# Designing an antibody against a bacterial hemerythrin domain-containing protein

Target, a hemerythrin domain-containing protein from bacteria: MPTKTPSKNVPANSSRSNSAPDAIELLESDHREVEALFEKFESARNDATKRKIAEDVCNALAVHAQVEEEIFYPACREAGVDSDLMNEAAVEHASAKELIAQILGGSGDEMWEAKVIVLSEQIEHHVEEEEGEMFVKARKAGLDSAKLGQRMAARKAELQASVATSPSKPAASPRATKAK

Starting Fv, with heavy (HC) and light (LC) chains each numbered sequentially: VH: QVQLQQSDAELVKPGASVKISCKASGYASFAIRFHWVKQKPEQGLEWIGYIFPFTGNTKYNEKFKGKATLTADKSSSTAYMQLNSLTSEDSAVYFCKMLKGYYWGQGTTLTVSS VL: DIVMTQSQKFMSTSLGNRVSVTCKASQNEKGRRAWFQQKPGQSPKTLIYSASNQASGVPDRFTGSGSGTDFTLTINNVQSEDLAEYFCQQKHSGPRTFGGGTKLEIK

Co-folded model of the target and the binder:
Amino acid sequence: MPTKTPSKNVPANSSRSNSAPDAIELLESDHREVEALFEKFESARNDATKRKIAEDVCNALAVHAQVEEEIFYPACREAGVDSDLMNEAAVEHASAKELIAQILGGSGDEMWEAKVIVLSEQIEHHVEEEEGEMFVKARKAGLDSAKLGQRMAARKAELQASVATSPSKPAASPRATKAK
Amino acid sequence: QVQLQQSDAELVKPGASVKISCKASGYASFAIRFHWVKQKPEQGLEWIGYIFPFTGNTKYNEKFKGKATLTADKSSSTAYMQLNSLTSEDSAVYFCKMLKGYYWGQGTTLTVSS
Amino acid sequence: DIVMTQSQKFMSTSLGNRVSVTCKASQNEKGRRAWFQQKPGQSPKTLIYSASNQASGVPDRFTGSGSGTDFTLTINNVQSEDLAEYFCQQKHSGPRTFGGGTKLEIK
């Protein structure tokens, strides 16, 4: 039985290269990374540091959500995973994307820190529902697939590269380009 | 940052009820779940449940359904836990906590004694 | 419910030593776990979240590790202020559950 515990705190995927993560392991690893970013946000004291962490977690969430919507959720629906769970997850994604957009676009917004805290609570709830229900049913349907995971990892890498080549933060420009 | 202030220690008789409060101060505190934890010295920590004041949604550890009732007043950022039909087994320190345990209240000691 | 077992209720060590507090889950909980420290008369305090991520303000000498059902809190270079009880927790499935605790003492 393969070990399915990817390293989540270090960008050292190669430390576990004996077996590539399956689709669900990849998503769970992303969830741990996002949780760590939210904890760093809460503990940071400096507004500039907090703002950088907020951008990092929002970008990570945007990439994660897009991989789920393009690849994982359609695979779940095709395999007959509970359509109510899939619909709820889609609504939660829409809500999170709206907050992400407000956080990334909100120069001068006095409420930006509060929005990050609200986002963190929404994501924690979303992750609990995914890992506690959706992923359980997805495993029963065989969606803990290495092949599906390889497709998702490739797409994640493409999206991460797109974010990295977007205008990041033009320090002197008031017309900052938003990440997707 | 968030600070959690709990109500004072309680000494009560068996069969009574008690209501413990936890007031949060800080930004967005009404949008964060309040969790409750019971601690007895020899039995460690037990998660009771949470309330999400923004929606009113609750989740309970099955062991505490019927024993504990969680409510909140989001306008004052205060969560409440009512414990009913008290017995000596309910004597414990009760904590509220938020944000994965980064913020804990100071604890409320409940003593149920005849 | 996932049962969290800390088989060592007490551990003794000397200042400067390395100690490992272990915790075993009754089923795989996929890294949804934390470690808390509780000094006498105080509320618990988060040390490690999400299996291995150190909370803010926690000395670097506290690390979390492990996989599957087994995970470990390691305290390097034990200091006198590390005298406390240590609890593991999971929030992967069912109600959140805690280990029974491990009290660390210095000889």

All structures and binding outcomes here are computational predictions, and none has been measured.

## HC I32M/R33G/L99I

Problem: How does the starting design respond to I32M/R33G in CDR-H1 with L99I in CDR-H3?

Solution: The mutant scores below the start, which remains the parent. Neither docks in a reliable orientation, so contacts cannot explain the difference.

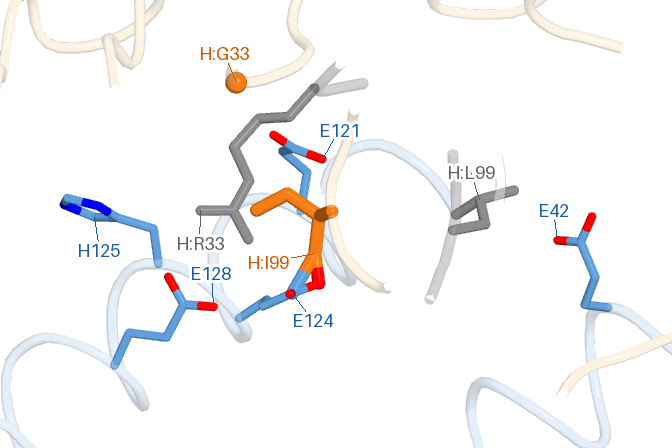
HC R33G/L99I near target Glu42, Glu121, Glu124, His125 and Glu128, with old side chains gray, new ones orange and target residues blue. Only one of the repeated predictions is pictured each time, with dashes for its possible hydrogen bonds; the discussion ignores those that don't recur across predictions.

## HC I32L/L99R/Y102R

Problem: What happens when I32L in CDR-H1 accompanies L99R/Y102R in CDR-H3?

Solution: This mutant is far superior by the score and becomes the parent. A well-defined complex now emerges. HC Arg99 forms salt bridges with target Glu42 and Glu121 and rests against Ile117. HC Arg102 also pairs with target Glu42, while HC Leu32 packs against target Glu121. Positive charge plausibly suits these acidic helices, though no single mutation can take the credit.

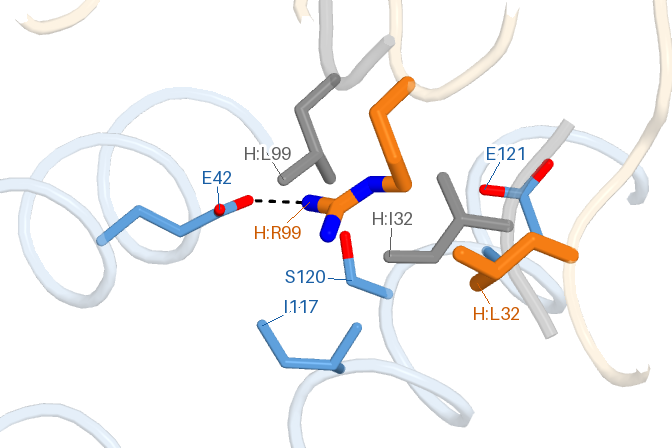
HC L99R/I32L beside target Glu42, Ile117, Ser120 and Glu121.

## HC R33K and LC K30P/R96M

Problem: What is the effect of changing basic residues in CDR-H1, CDR-L1 and CDR-L3 together?

Solution: The combination is predicted to diminish binding and is dropped. HC Arg33 bridges target Glu121, Glu124 and Glu128, whereas lysine keeps only the Glu128 salt bridge. LC Met96 loses arginine's pairing with target Glu128. LC Pro30 removes a positive charge near target Arg139, but any relief seems outweighed by the lost ion pairs.

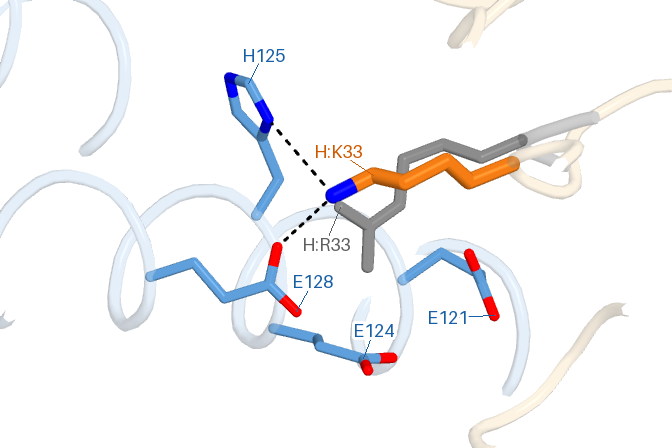
HC R33K beside target Glu121, Glu124, His125 and Glu128.

## HC N57S

Problem: Does a shorter polar side chain at this CDR-H2 position matter?

Solution: N57S is predicted to boost binding and is carried forward. Asparagine only grazes target His125, while serine hydrogen-bonds to it. The compact hydroxyl probably fits the geometry beside the imidazole ring better than the amide does.

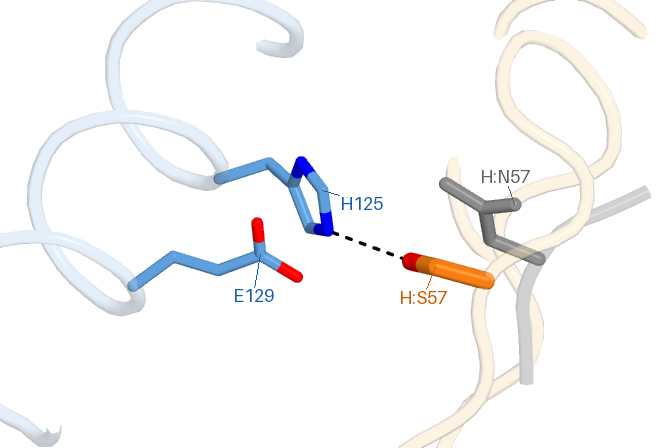
HC N57S beside target His125 and Glu129.

## HC Y50F

Problem: What follows from removing this tyrosine's hydroxyl in CDR-H2?

Solution: The change is predicted to be harmless but brings no gain, so the parent stays. Phenylalanine loses the hydrogen bond to target His125 yet still packs against it, suggesting that the ring matters more than the hydroxyl.

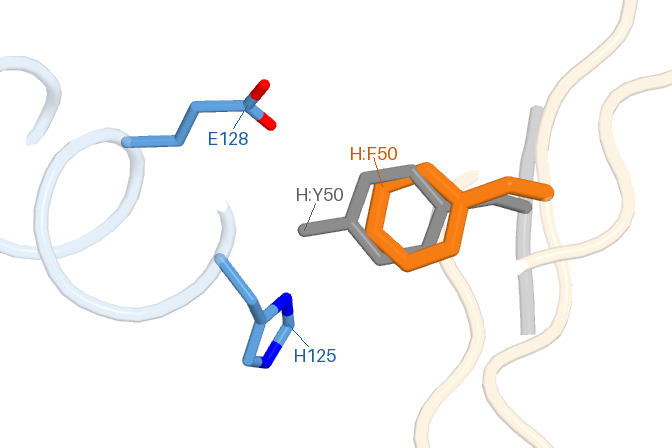
HC Y50F beside target His125 and Glu128.

## HC Y27F

Problem: How does the same substitution fare in CDR-H1?

Solution: The mutant scores level with the parent and is not kept. Both rings lie against target Ala114, and phenylalanine also reaches Ile117. This nonpolar patch appears to accept either.

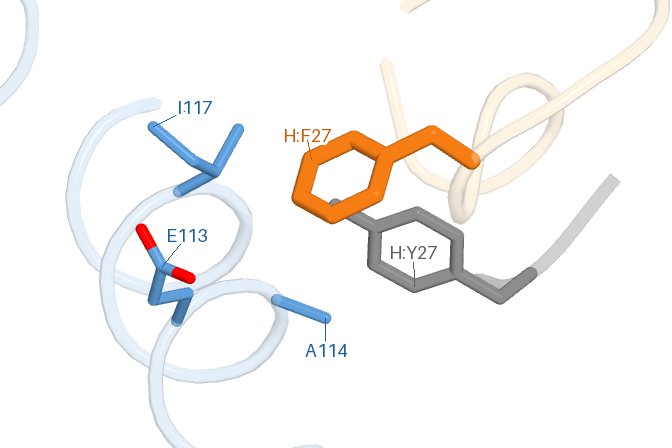
HC Y27F beside target Glu113, Ala114 and Ile117.

## HC A31L/F52L

Problem: What do leucines at these CDR-H1 and CDR-H2 positions do?

Solution: The pair scores far below the parent and is discarded. HC Leu31 contacts target Val118 as alanine does, but HC Leu52 loses phenylalanine's packing against target Glu121, Gln122 and His125. The binder shifts, and HC Arg33 loses its salt bridges to target Glu124 and Glu128. The ring may help hold the surrounding contacts in register.

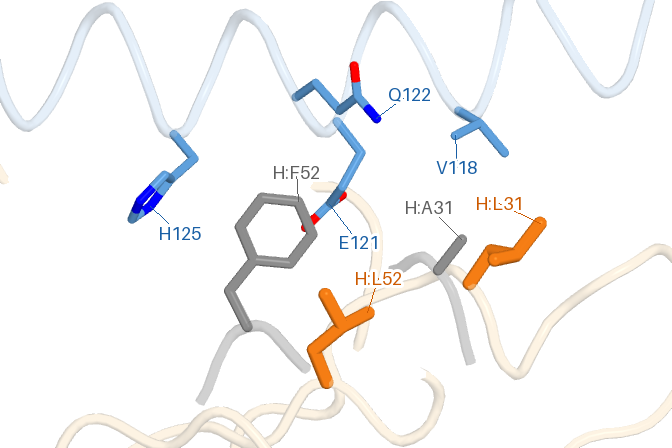
HC F52L/A31L beside target Val118, Glu121, Gln122 and His125.

## HC R102I

Problem: How does a branched hydrocarbon compare with arginine at this CDR-H3 position?

Solution: Isoleucine is predicted to be harmful, so arginine stays. The salt bridge to target Glu42 disappears, and isoleucine finds no lasting contact. HC Lys100 switches from target Glu39 to Glu42, apparently without making up the loss. This single mutation supports a role for the charge of HC Arg102.

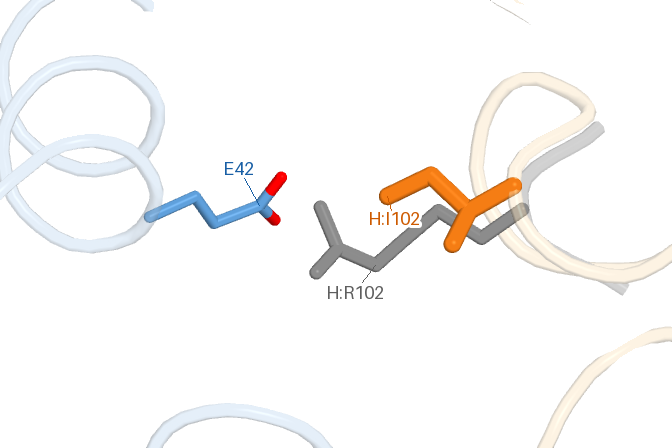
HC R102I beside target Glu42.

## HC F52N/S57N/R102N

Problem: What comes of placing asparagine at these CDR-H2 and CDR-H3 sites?

Solution: The mutant is far inferior by the score and is set aside. None of the asparagines holds a contact. Gone are the HC Phe52 packing, the HC Ser57 hydrogen bond to target His125 and the HC Arg102 salt bridge to target Glu42. The binder also moves, breaking the ion pair between HC Arg33 and target Glu121. These losses probably compound.

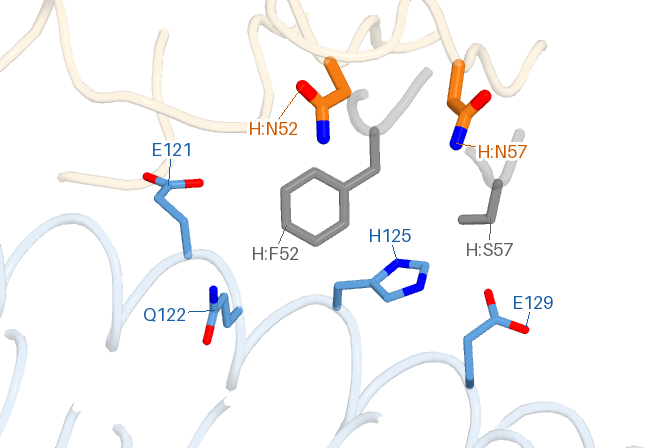
HC F52N/S57N beside target Glu121, Gln122, His125 and Glu129.

## HC F52H and LC K91R

Problem: How does histidine in CDR-H2 fare together with arginine in CDR-L3?

Solution: This pairing is predicted to diminish binding, and the parent stands. HC His52, smaller and more polar than phenylalanine, does not stay against the target. Nearby, HC Tyr50 and HC Phe54 lose their packing on target His125 and Gln122, respectively. LC Arg91 gives up lysine's salt bridge to target Glu128 and only brushes Glu124. Either mutation could be responsible.

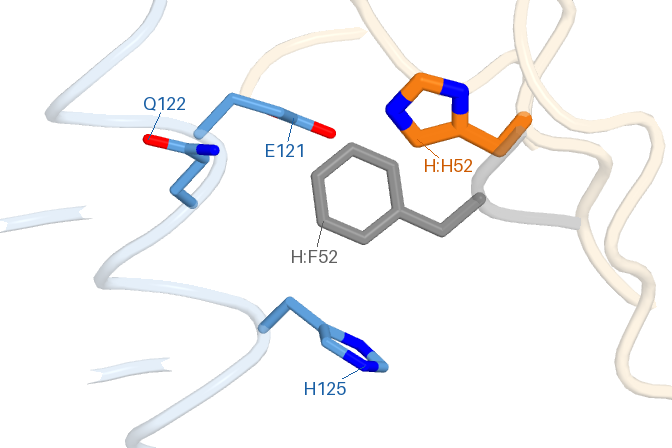
HC F52H beside target Glu121, Gln122 and His125.

## HC F52L

Problem: What does this CDR-H2 leucine do alone?

Solution: By itself, F52L scores below the parent and is not adopted. Leucine again fails to engage target Glu121, Gln122 and His125, and HC Tyr50 and HC Phe54 lose packing too. Hydrophobicity alone seems insufficient where a broad, flat ring fits. The drop is smaller than with HC A31L/F52L, suggesting that A31L adds a cost in that pair.

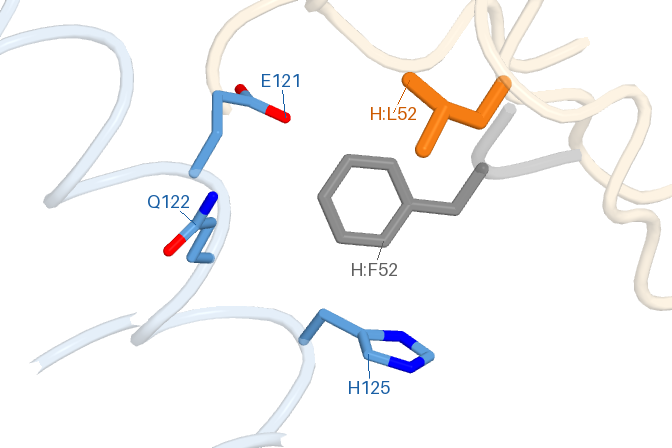
HC F52L beside target Glu121, Gln122 and His125.

## HC R33K/Y50T/T55H

Problem: What results from R33K in CDR-H1 with Y50T/T55H in CDR-H2?

Solution: The mutant is inferior by the score and goes no further. HC Lys33 now pairs with target Glu121 and Glu124 but misses Glu128, so its amine again covers less than arginine's broad guanidinium group. HC Thr50 loses both the packing and the hydrogen bond to target His125. HC position 55 stays marginal, trading a glancing contact with target His125 for one with Glu92.

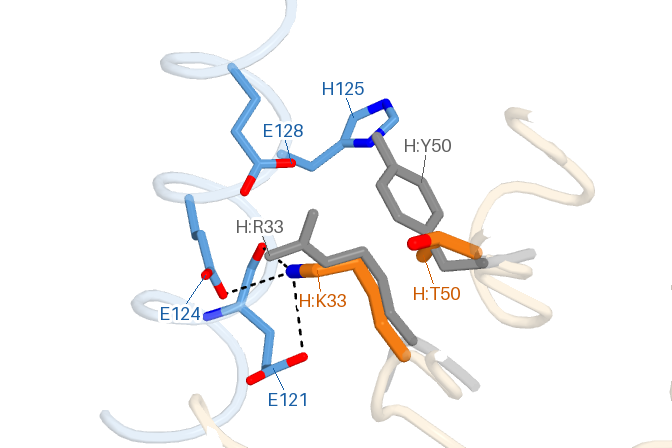
HC R33K/Y50T beside target Glu121, Glu124, His125 and Glu128.

## HC F54L/K100N

Problem: What happens when CDR-H2 gives up a ring and CDR-H3 a charge?

Solution: Together these mutations are predicted to be helpful, and the mutant becomes the parent. HC Leu54 keeps the packing on target Gln122 but leaves Ser95. HC Asn100 replaces salt bridges to target Glu39 and Glu124 with a hydrogen bond to Glu124. Elsewhere, HC Arg102 packs against target Glu42, and LC Arg32 against target Arg32. The contacts do not clearly explain the gain, but they show that some ion pairs are expendable.

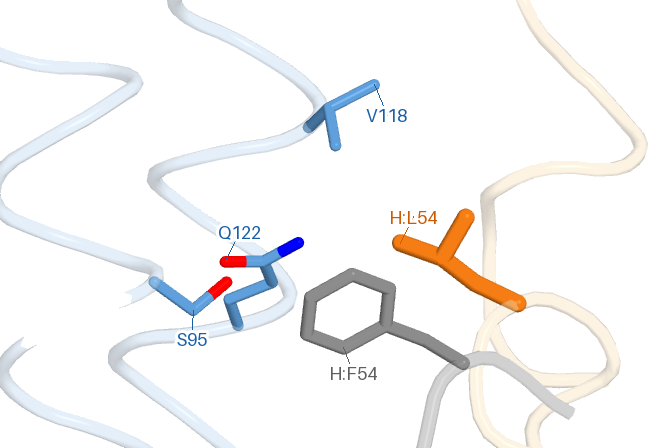
HC F54L beside target Ser95, Val118 and Gln122.

## HC L54Q and LC A55R

Problem: How do glutamine in CDR-H2 and arginine in CDR-L2 affect the new parent?

Solution: The mutant scores about the same, so neither mutation is kept. LC Arg55 makes a salt bridge to target Glu39, which alanine scarcely reaches. However, HC Gln54 loses leucine's packing on target Gln122, and HC Phe52 slips off target Glu121 and Gln122. The gains and losses may cancel.

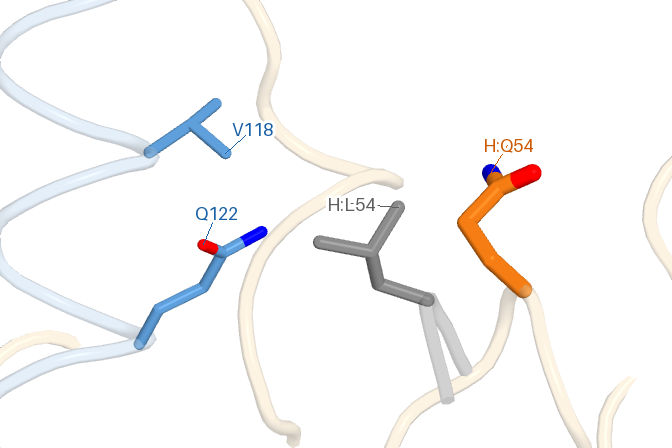
HC L54Q beside target Val118 and Gln122.

## HC A31K/F52L and LC S52T

Problem: What is the outcome of mutating CDR-H1, CDR-H2 and CDR-L2 in this way?

Solution: The set is predicted to diminish binding greatly and is rejected. HC Lys31 preserves alanine's contact with target Val118, and LC position 52 has no stable contact before or after. HC Leu52 again loses the ring's packing, and HC Leu54 comes away from target Gln122. F52L is the likeliest culprit, though it may not explain the whole drop.

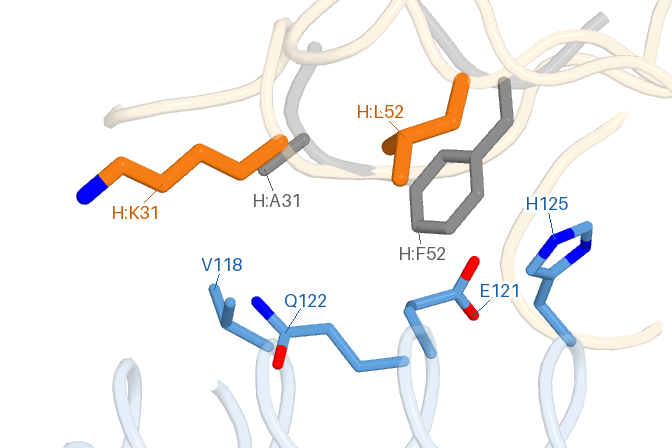
HC A31K/F52L beside target Val118, Glu121, Gln122 and His125.

## HC Y50H and LC Y49N

Problem: What follows from replacing tyrosines in CDR-H2 and the LC framework with smaller polar residues?

Solution: The mutant scores below the parent, which is retained. HC His50 only skims target His125 and Glu128, losing tyrosine's packing and hydrogen bond to His125. HC Phe52 and HC Leu54 also lose contact with target Gln122. LC Asn49 exchanges packing on target Glu39 for a hydrogen bond. Loosened CDR-H2 packing is a plausible cause.

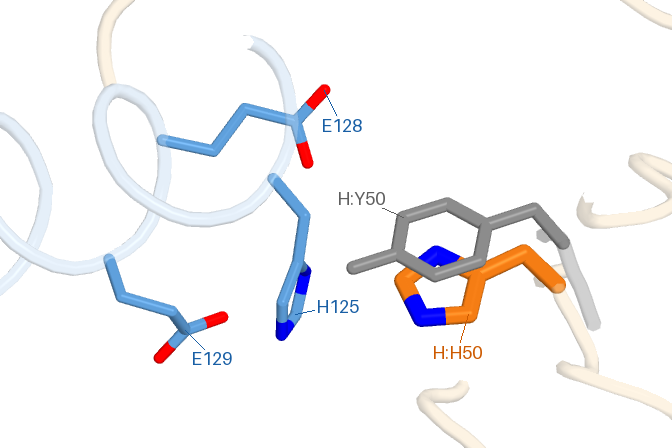
HC Y50H beside target His125, Glu128 and Glu129.

## HC A31K and LC Y49L

Problem: How does lysine in CDR-H1 fare with leucine in the LC framework?

Solution: This mutant is superior by the score, and both mutations are kept. HC Lys31 packs on target Val118 as alanine does, and HC Tyr27 gains contact with target Met111. LC Leu49 loses tyrosine's contact with target Glu39, and HC Asn100 loses its hydrogen bond to target Glu124. Lysine's charge may suit the acidic surface, but it forms no salt bridge, and the contacts leave the gain largely unexplained.

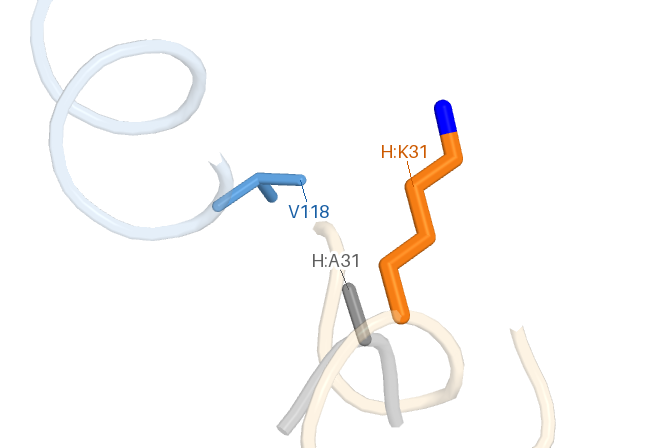
HC A31K beside target Val118.

## The resulting design

The best design carries HC A31K/I32L/F54L/N57S/L99R/K100N/Y102R and LC Y49L. It scores far above the start and has a confidently predicted interface.

Final sequence: VH: QVQLQQSDAELVKPGASVKISCKASGYASFKLRFHWVKQKPEQGLEWIGYIFPLTGSTKYNEKFKGKATLTADKSSSTAYMQLNSLTSEDSAVYFCKMRNGRYWGQGTTLTVSS VL: DIVMTQSQKFMSTSLGNRVSVTCKASQNEKGRRAWFQQKPGQSPKTLILSASNQASGVPDRFTGSGSGTDFTLTINNVQSEDLAEYFCQQKHSGPRTFGGGTKLEIK

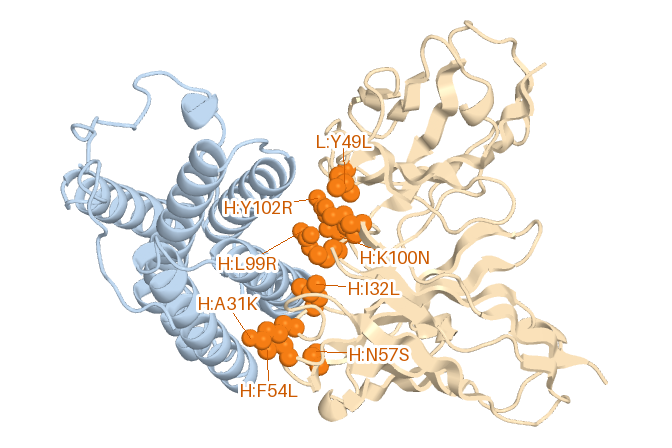
The final complex, with the target pale blue, the binder pale orange and side chains that differ from the start as orange spheres.

## What this target wants from a binder

The predictions favor well-placed positive charges against the target's acidic helices. HC Arg33 spans target Glu121, Glu124 and Glu128, while HC Arg99 and HC Arg102 meet target Glu42. In the final model, LC Lys91 pairs with target Glu124, LC Arg96 with target Glu128, and LC Arg32 with target Glu35 and Glu131.

They also favor aromatic packing around target His125, with phenylalanine at HC 52, tyrosine or phenylalanine at HC 50, and serine at HC 57 supplying a hydrogen bond. Toward the edge, an aromatic residue at HC 27 covers target Ala114, HC Lys31 meets target Val118, and leucine suffices at HC 54 against target Gln122.

The predictions argue against smaller residues at HC 50 or 52 and against uncharged ones at HC 102. Lysine at HC 33 and methionine at LC 96 also look unfavorable, though both appear only in combinations. Finally, an extra salt bridge does not guarantee stronger predicted binding, especially if the CDR-H2 packing loosens at the same time.